Editing a nanobody against a Cytophagales cupin

This site on a cupin from Cytophagales poses a mixed chemical problem. It offers a strand edge with backbone groups available for hydrogen bonding, a sheet face where greasy side chains mingle with threonines, and a loop with lysines not far away. A binder has to cover the nonpolar surface without leaving the polar groups stranded.

Target sequence: MNKEEIERGDRFMLVDAVEYTTDSITSRPIIKKLSGTVVATAFNAGKNLLEGTSPFDTLIQITEGTAQVFIESRAITLKVGEAIVIPAHMRSSMAAIARFKMVTTIIKSGYEDVS

Starting nanobody (VHH) sequence: DVQLVESGGGLVQPGGSLRLSCAASGRTVSTYMMGWFRQAPGKAREFVVAIYGDSTLNDAVSLEGRFTISRDNAKNTVYLQINSLRPEDTAVYYCASLRGSGYTVDLGEDEYAYWGQGTLVTVSS

Co-folded model of the target and the binder:
């Protein structure tokens, strides 16, 4: 394989696209293009993404474990097989009480405006 | 205005170590996501590592633990420690910051709005 990308044309388990690493949050691109990305991410227990915003809508799908997501102070628990879209420019945070994995999808064409 | 200034690049031998610095002004490194990217000759710019809050964002294709990000809040400076240098680490290294106060798990450069001019690391062979 001449790249770190997932082998094209072969099936794989989404949960296996990324593995946990000690004391960190770890990402692996599944698809990476200028027009958008699909990224697998593993959160070790106790790792958090502090509150912030993205200029893009972000689809989050949980592939292992349970994620705590906060969107404008609303607490949302996502389990395996569940998903949410975090709207562009909306303040959000994530917390890993126990470790979890997710896949995020961002389409970057047509940059989202704040209205 | 946000300015990021990298320093510490140079010519090193294989197996050596180097610490790059990124001095920031116009924003606080402790509250913004800060990342390191690199661009080897003829290649696209690629993600190395980032820090946000108390968390480090790594590429799953580990650079074999050879790259460590840290920051000094008092100096408003971010560091990249590079150990066990190899010829393929030869690149211009860039410090970058997101447009707003936020985070990304995306390893792409498109969400980073502020960039330094880069510092050249050459690993001779």
């Amino acid at each position: 394989m001449n790249k770190e990308e997932i082998e094209r044309g072969d099936r794989f388990m989404l949960v296996d696209a990324v593995e946990y690493t000690t004391d960190s949050i770890t990402s692996r691109p599944i698809i990476k293009k200028l027009s958008g990305t699909v990224v697998a991410t593993a959160f070790n227990a106790g790792k958090n993404l502090l509150e912030g915003t993205s200029p893009f809508d972000t689809l989050i799908q949980i592939t292992e474990g349970t994620a705590q997501v906060f969107i404008e102070s609303r607490a949302i628990t996502l389990k395996v097989g569940e998903a949410i879209v975090i709207p562009a420019h909306m303040r959000s945070s994530m917390a890993a009480i126990a470790r979890f994995k997710m896949v995020t999808t961002i389409i970057k064409s047509g940059y989202e405006d704040v209205s | 205005d946000v300015q990021l200034v990298e320093s510490g690049g140079g010519l090193v031998q294989p197996g050596g170590s180097l610490r790059l610095s990124c001095a920031a002004s116009g924003r606080t490194v402790s509250t913004y996501m800060m990342g390191w990217f690199r661009q080897a000759p003829g290649k696209a710019r690629e993600f190395v590592v980032a820090i946000y809050g108390d968390s480090t964002l790594n590429d799953a294709v580990s650079l074999e633990g050879r790259f460590t990000i840290s920051r000094d809040n008092a100096k408003n400076t971010v560091y990249l420690q590079i150990n066990s240098l190899r010829p393929e680490d030869t690149a211009v290294y860039y410090c970058a910051s997101l447009r707003g106060s936020g985070y990304t798990v995306d390893l792409g450069e498109d969400e980073y709005a502020y960039w330094g001019q880069g510092t050249l690391v050459t690993v001779s062979s």

Every statement about binding here rests on computed structures and computed outcomes, with nothing measured at the bench. Residues are numbered sequentially along each chain, not by an antibody scheme.

In the starting model, the binder's CDR2 and neighboring framework paired backbone to backbone with target I25 and S27, while CDR3 lay across the sheet and reached target K108. A script chose the edits, applying them each time to the running best. Below, target residues are always labeled as such, and all others belong to the binder.

1. Y52L and S55N came together in CDR2. Y52 had rested on target L50 and hydrogen-bonded to the backbone of target E51, while S55 bonded to the backbone of target N48. The design ranked about the same, so the start remained the running best. L52 kept the contact with target L50 but not the hydrogen bond, and N55 kept its bond while also touching target I25. A loss at one position may have offset a gain at the other, but the pair cannot show that.

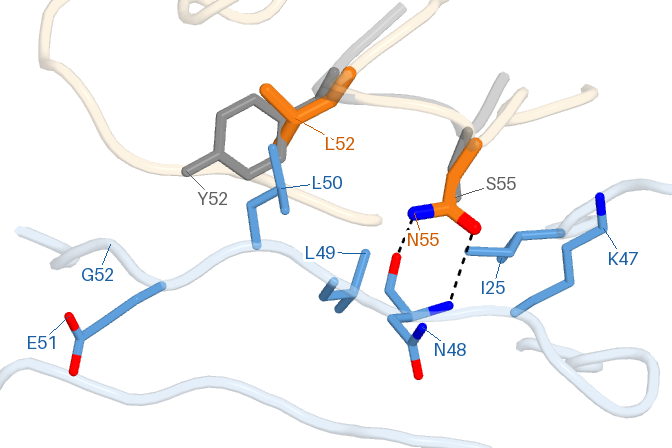
Y52L and S55N near target I25, N48, L50 and E51, with old side chains in gray, new ones in orange and target residues in blue. Here and below, any dashes link polar atoms that lie close in one sampled model; the text follows the consensus of the predictions, so the two can differ.

2. G102L added a side chain to a CDR3 glycine that only grazed target G52 and T53. This design ranked worse and was set aside. The complex could not be modelled with confidence, so there were no contacts to interpret. Leucine may have lacked room, or the loop may have needed glycine's freedom to bend.

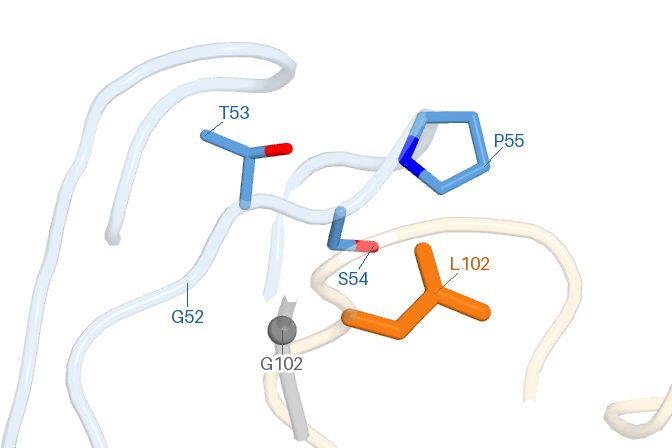
G102L beside target G52, T53, S54 and P55.

3. Y52R replaced the tyrosine that lay against target L50 and bonded to the backbone of target E51. The edit was predicted to diminish binding greatly and was dropped. No reliable pose emerged. A long, charged side chain is plausibly a poor partner for the target's leucine, even with a glutamate next door.

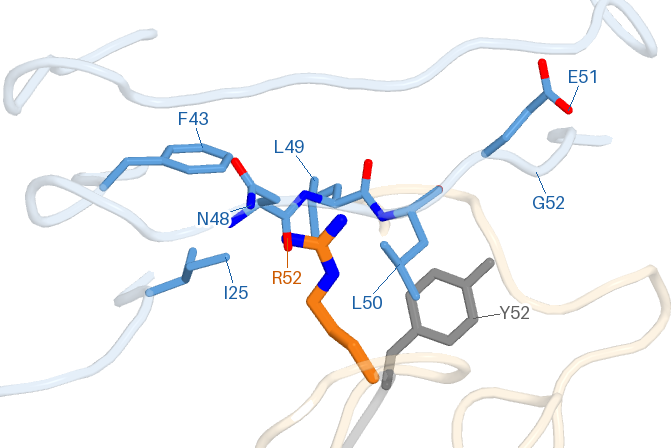
Y52R, laid onto the earlier design's pose, near target L49, L50 and E51.

4. V105F enlarged a CDR3 residue that touched target T41 and M102 and made a backbone hydrogen bond to target S27. The design ranked far better and became the running best. F105 kept those interactions and extended to target V39, F43, L49 and T104. Nearby, D106 gave up a hydrogen bond to target T37 and gained a salt bridge with target K32. The likely reason for the gain is that valine had underfilled a broad, mostly nonpolar patch that a phenyl ring could cover.

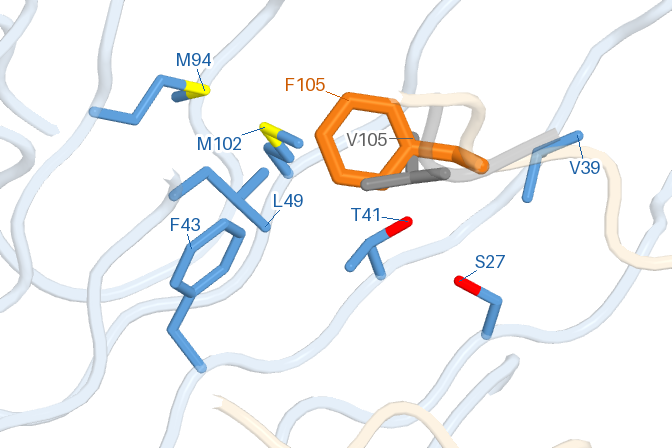
V105F among target V39, T41, F43, L49 and M102.

5. Y103W changed a CDR3 tyrosine that contacted target L49 and G52 and hydrogen-bonded to target S92. It ranked worse, and Y103 was retained. W103 touched target L49 and I86 but lacked the bond to target S92, and F105 slipped away from target T104. As seated in this model, the larger ring apparently gave up more than it gained.

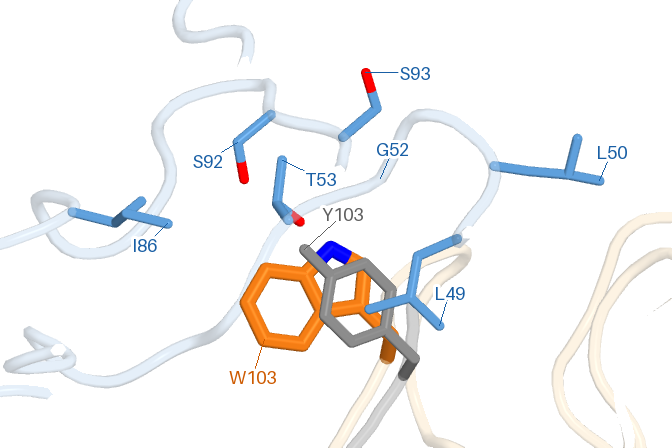
Y103W near target L49, G52, I86 and S92.

6. L57F put a ring in place of a CDR2 leucine that leaned on target I25. The edit was predicted to boost binding, and it joined F105 in the running best. F57 had the same partner as the leucine, so the contacts alone do not explain the gain. A broad, nonpolar ring may simply have covered the isoleucine better.

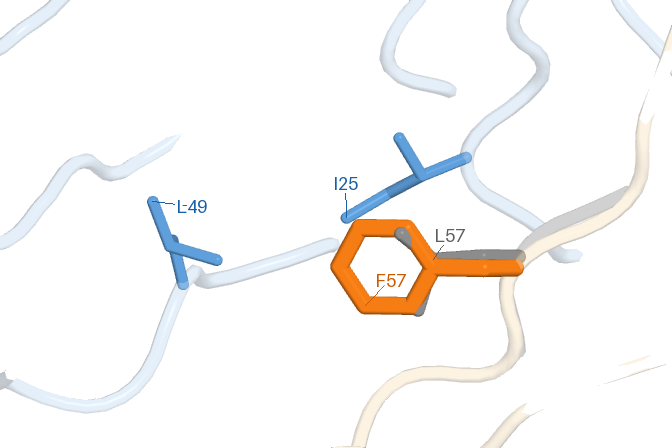
L57F next to target I25 and L49.

7. Y52F removed the hydroxyl from a tyrosine that, in the running best, touched target L49 and L50 and bonded to the backbone of target L50 and E51. The design ranked far worse and was discarded. F52 held only the contact with target L50, and Y103 lost touch with target G52. The hydroxyl probably helped seat this ring against the target loop. It may not be an absolute requirement, since leucine had been tolerated alongside S55N in an earlier background.

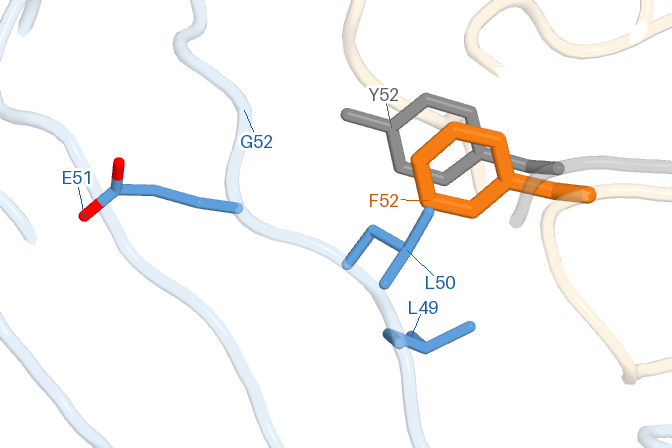
Y52F facing target L49, L50, E51 and G52.

8. G108E and E111W were combined in CDR3, where G108 had skimmed target K32 and E111 had formed a salt bridge with target K108. Together they ranked worse, and neither was kept. E108 paired with target K32 as D106 lost that partner. W111 lay against target F56 and I106, while D110 took over the bridge to target K108. The salt bridges thus seemed to be reshuffled rather than added, though the loss cannot be assigned to either edit.

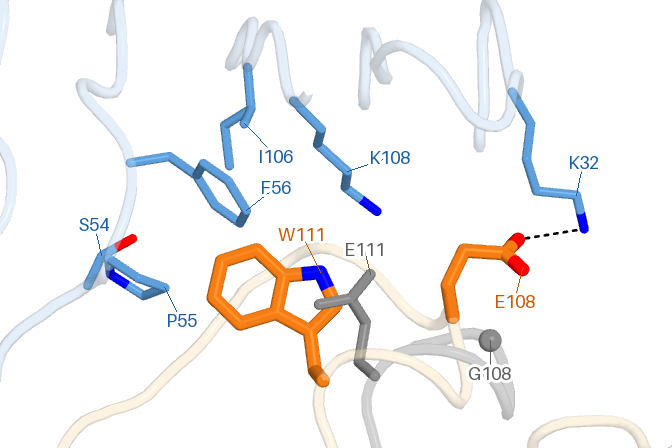
G108E and E111W near target K32, F56, I106 and K108.

9. D54W replaced a CDR2 aspartate that had only a marginal contact with target K47. Predicted binding was sharply diminished, leaving the running best unchanged. W54 reached target L50, but T56 lost its contact with target S24 and F105 lost its backbone bond to target S27. Fitting the bulky ring may have shifted the binder at the strand edge, a poor trade for a new greasy contact.

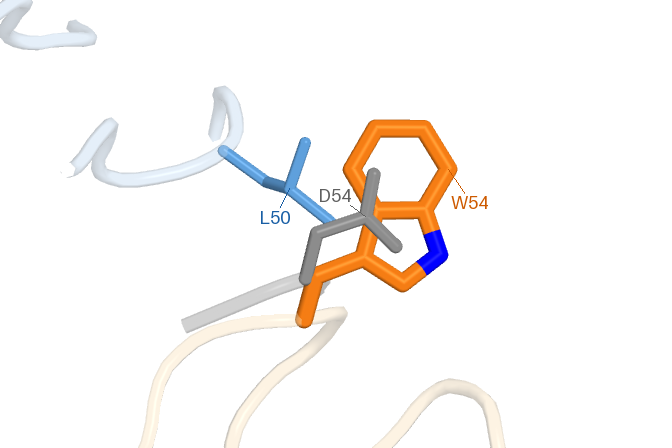
W54 from the D54W edit, shown with the old aspartate and target L50.

10. R99K exchanged one positive side chain for another at a CDR3 position that brushed target V114 and S115. The ranking was essentially unchanged, and R99 stayed. K99 made no consistent contact with the target, although N58 picked up a hydrogen bond to target T21. Position 99 appeared to be peripheral.

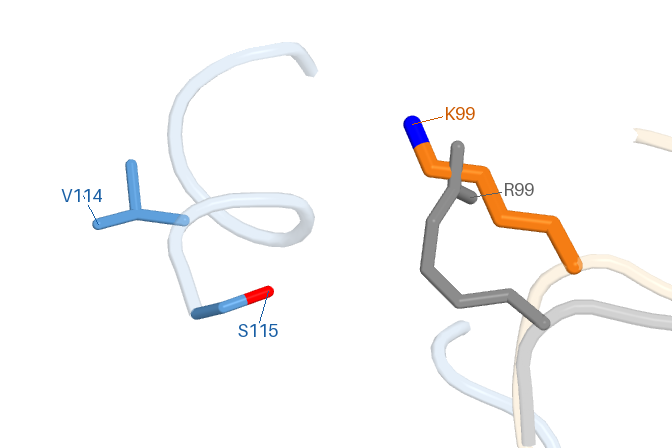
R99K near target V114 and S115.

11. F57Y added a hydroxyl to the ring resting on target I25. The design ranked far worse and went no further. Its pose was too uncertain to read. One possibility is that the hydroxyl had no room or no partner in these nonpolar surroundings, a problem that neither leucine nor phenylalanine would face.

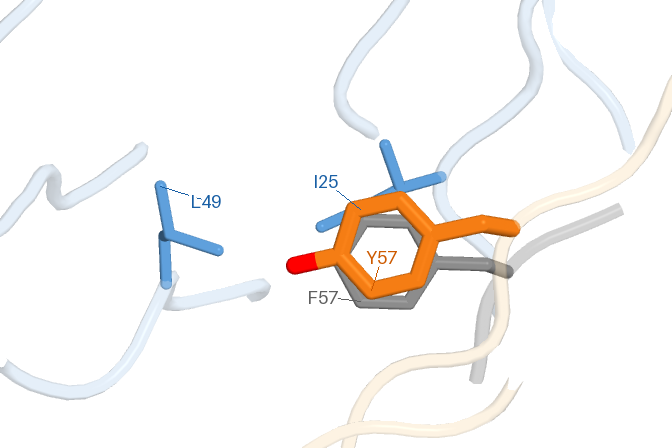
F57Y beside target I25 and L49.

12. Y52D substituted a short acid for the tyrosine that contacted target L49 and L50 and bonded to the backbone of target L50 and E51. The model predicted a large drop in binding, so Y52 remained. D52 still touched target L50 and bonded to its backbone, but missed target L49 and E51. Contacts made by T56, Y103 and F105 also fell away. Aspartate probably supplied too little nonpolar surface, and like arginine it brought a charge up against a leucine.

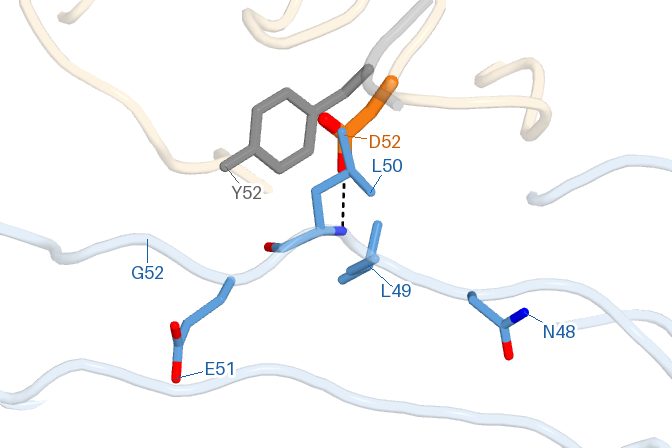
Y52D alongside target L49, L50 and E51.

13. F105P and G108Y were made together. F105 had covered target T41, F43, L49, M102 and T104 and made a backbone bond to target S27, whereas G108 hardly met target K32. This design ranked far worse and was not carried forward. No dependable binding pose was found. Proline lacks both the aromatic ring and a backbone NH, which makes it a natural suspect, but the tyrosine may also have contributed.

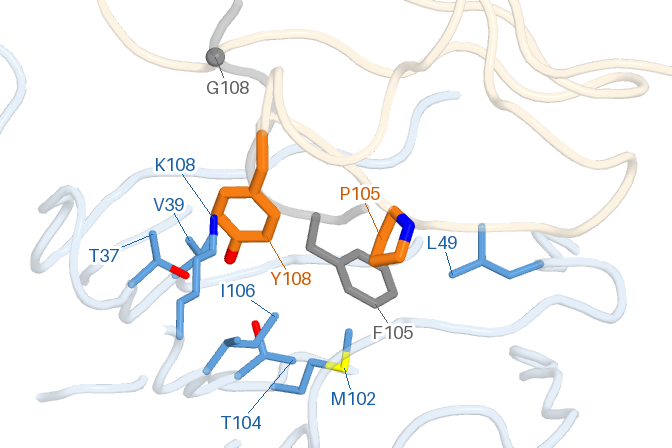
F105P and G108Y near target V39, L49, M102, T104 and K108.

14. T56Q was paired with Y103W. T56 had touched target S24 and bonded backbone to backbone with target I25, while Y103 contacted target L49 and G52 and bonded to target S92. The pair ranked better, and both edits entered the running best.

Q56 preserved the threonine's interactions, and N58 gained a bond to target T21. W103 now lay against target L49, G52, T53, S54, T58 and I86, with hydrogen bonds to target S92 and the backbone of target G52 and T53. The same edit had ranked worse in design 5, without Q56 or F57, so its fit probably depended on its surroundings. T56Q was never tried alone, and the credit cannot be divided.

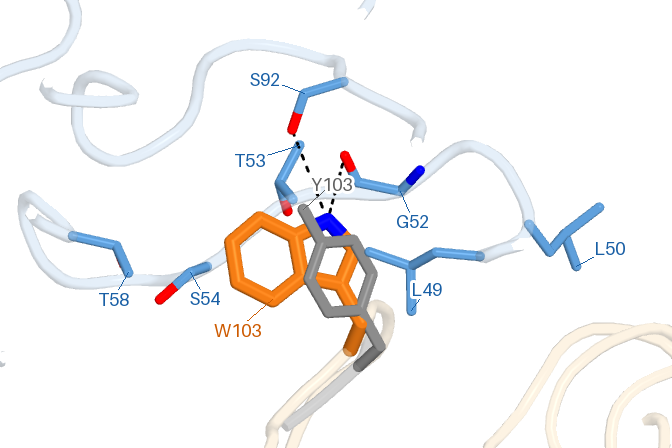
Y103W among target L49, G52, T53, S54, T58 and S92.

15. S30H in CDR1 and G53R in CDR2 enlarged two small residues, each just within reach of target L50. The combination was predicted to diminish binding severely and was dropped. The model gave no trustworthy placement for the binder. Crowding around the target leucine is a reasonable guess, but either edit could have been responsible.

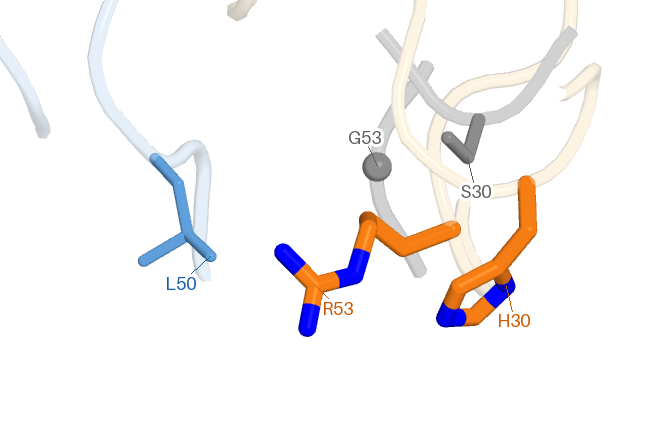
S30H and G53R near target L50.

16. S55T added a methyl group to the serine that touched target I25 and bonded to the backbone of target N48. It ranked worse, so the serine stayed. T55 kept both interactions and also reached target K47. However, Y52 lost its bond to the backbone of target L50, and W103 lost its bond to target S92. Branching so close to the backbone may have nudged the other anchors out of position.

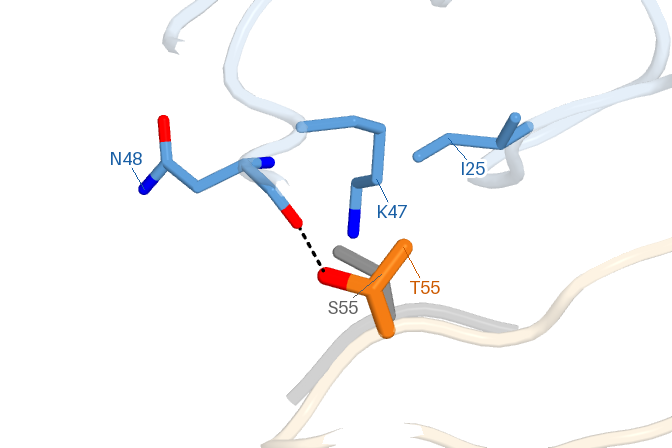
S55T near target I25, K47 and N48.

17. S55V placed a purely nonpolar side chain at that same serine, next to target I25 and N48. This design also ranked worse than the running best and was set aside. V55 touched target I25 and K47, but the bond to target N48 was gone, and W103 loosened from target G52, T53 and I86. Because threonine had kept the bond and still lost ground, the branched shape they share may have mattered as well as the missing hydroxyl.

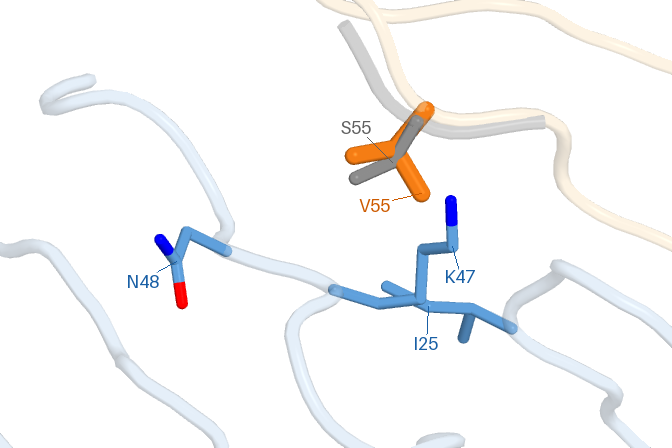
S55V beside target I25, K47 and N48.

18. S55Y put a large ring where serine had contacted target I25 and bonded to target N48. A far worse ranking followed, and the edit was not kept. Y55 spread over target I25, F43, G46 and L50 and bonded to the backbone of target G46. Meanwhile Y52 lost its contact with target L49 and its bond to target L50, and N58 lost its bond to target T21. The ring seems to have won its contacts at its neighbors' expense.

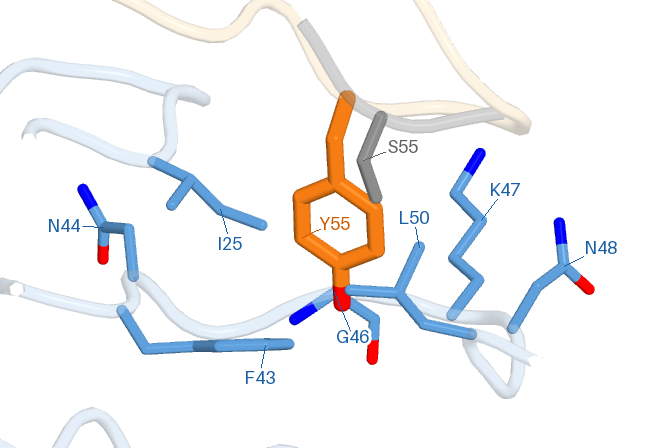
S55Y among target I25, F43, G46, N48 and L50.

19. G53L gave a side chain to the CDR2 glycine at the fringe of target L50. The edit was predicted to diminish binding markedly, and G53 was retained. L53 did settle against target L50, but Y52 lost its own nonpolar contact there and its bond to target E51, while W103 lost its bond to target G52. The leucine probably competed with Y52 for space. Such crowding would also fit design 15, which carried arginine here.

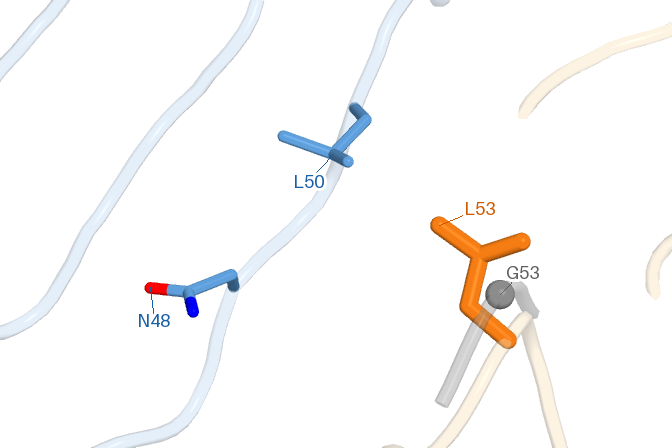
G53L near target N48 and L50.

The best design overall was design 14, carrying T56Q, L57F, Y103W and V105F. It ranked far better than the start, and its interface was predicted with confidence.

Final sequence: DVQLVESGGGLVQPGGSLRLSCAASGRTVSTYMMGWFRQAPGKAREFVVAIYGDSQFNDAVSLEGRFTISRDNAKNTVYLQINSLRPEDTAVYYCASLRGSGWTFDLGEDEYAYWGQGTLVTVSS

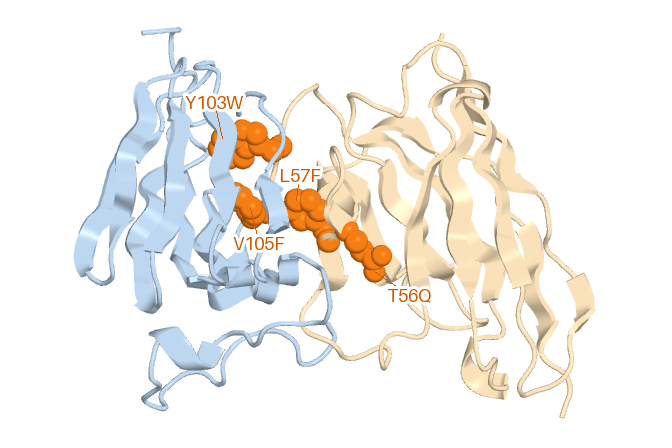
The final complex, with the target in pale blue, the binder in pale orange and the side chains that differ from the start as orange spheres.

For this target, the predictions favored a binder that paired with the strand edge at target I25 and S27, through positions 56, 58 and 60, and set aromatic rings on the adjoining nonpolar surface. The clearest gain came from phenylalanine at 105, over target T41, F43, L49, M102 and T104. Position 57 also favored phenylalanine, against target I25 and L49. Tryptophan at 103 suited the target's G52 to S54 loop, but was favored only in the company of Q56 and F57.

Polar groups were favored where they had a partner. Tyrosine at 52 combined nonpolar contact with hydrogen bonds to the backbone of target L50 and E51. Position 55 was best left small and polar, bonding to the backbone of target N48, although asparagine was tolerated alongside Y52L. The acids at 106 and 111 met target K32 and K108.

The predictions argued against a charge or a plain phenyl ring at 52, a hydroxyl on the ring at 57, and branched or bulky side chains at 55. They also favored keeping glycine at 53 and 102 and avoiding a large ring at 54. Extra bulk tended to pay off in the models only when it left the neighboring anchors in place.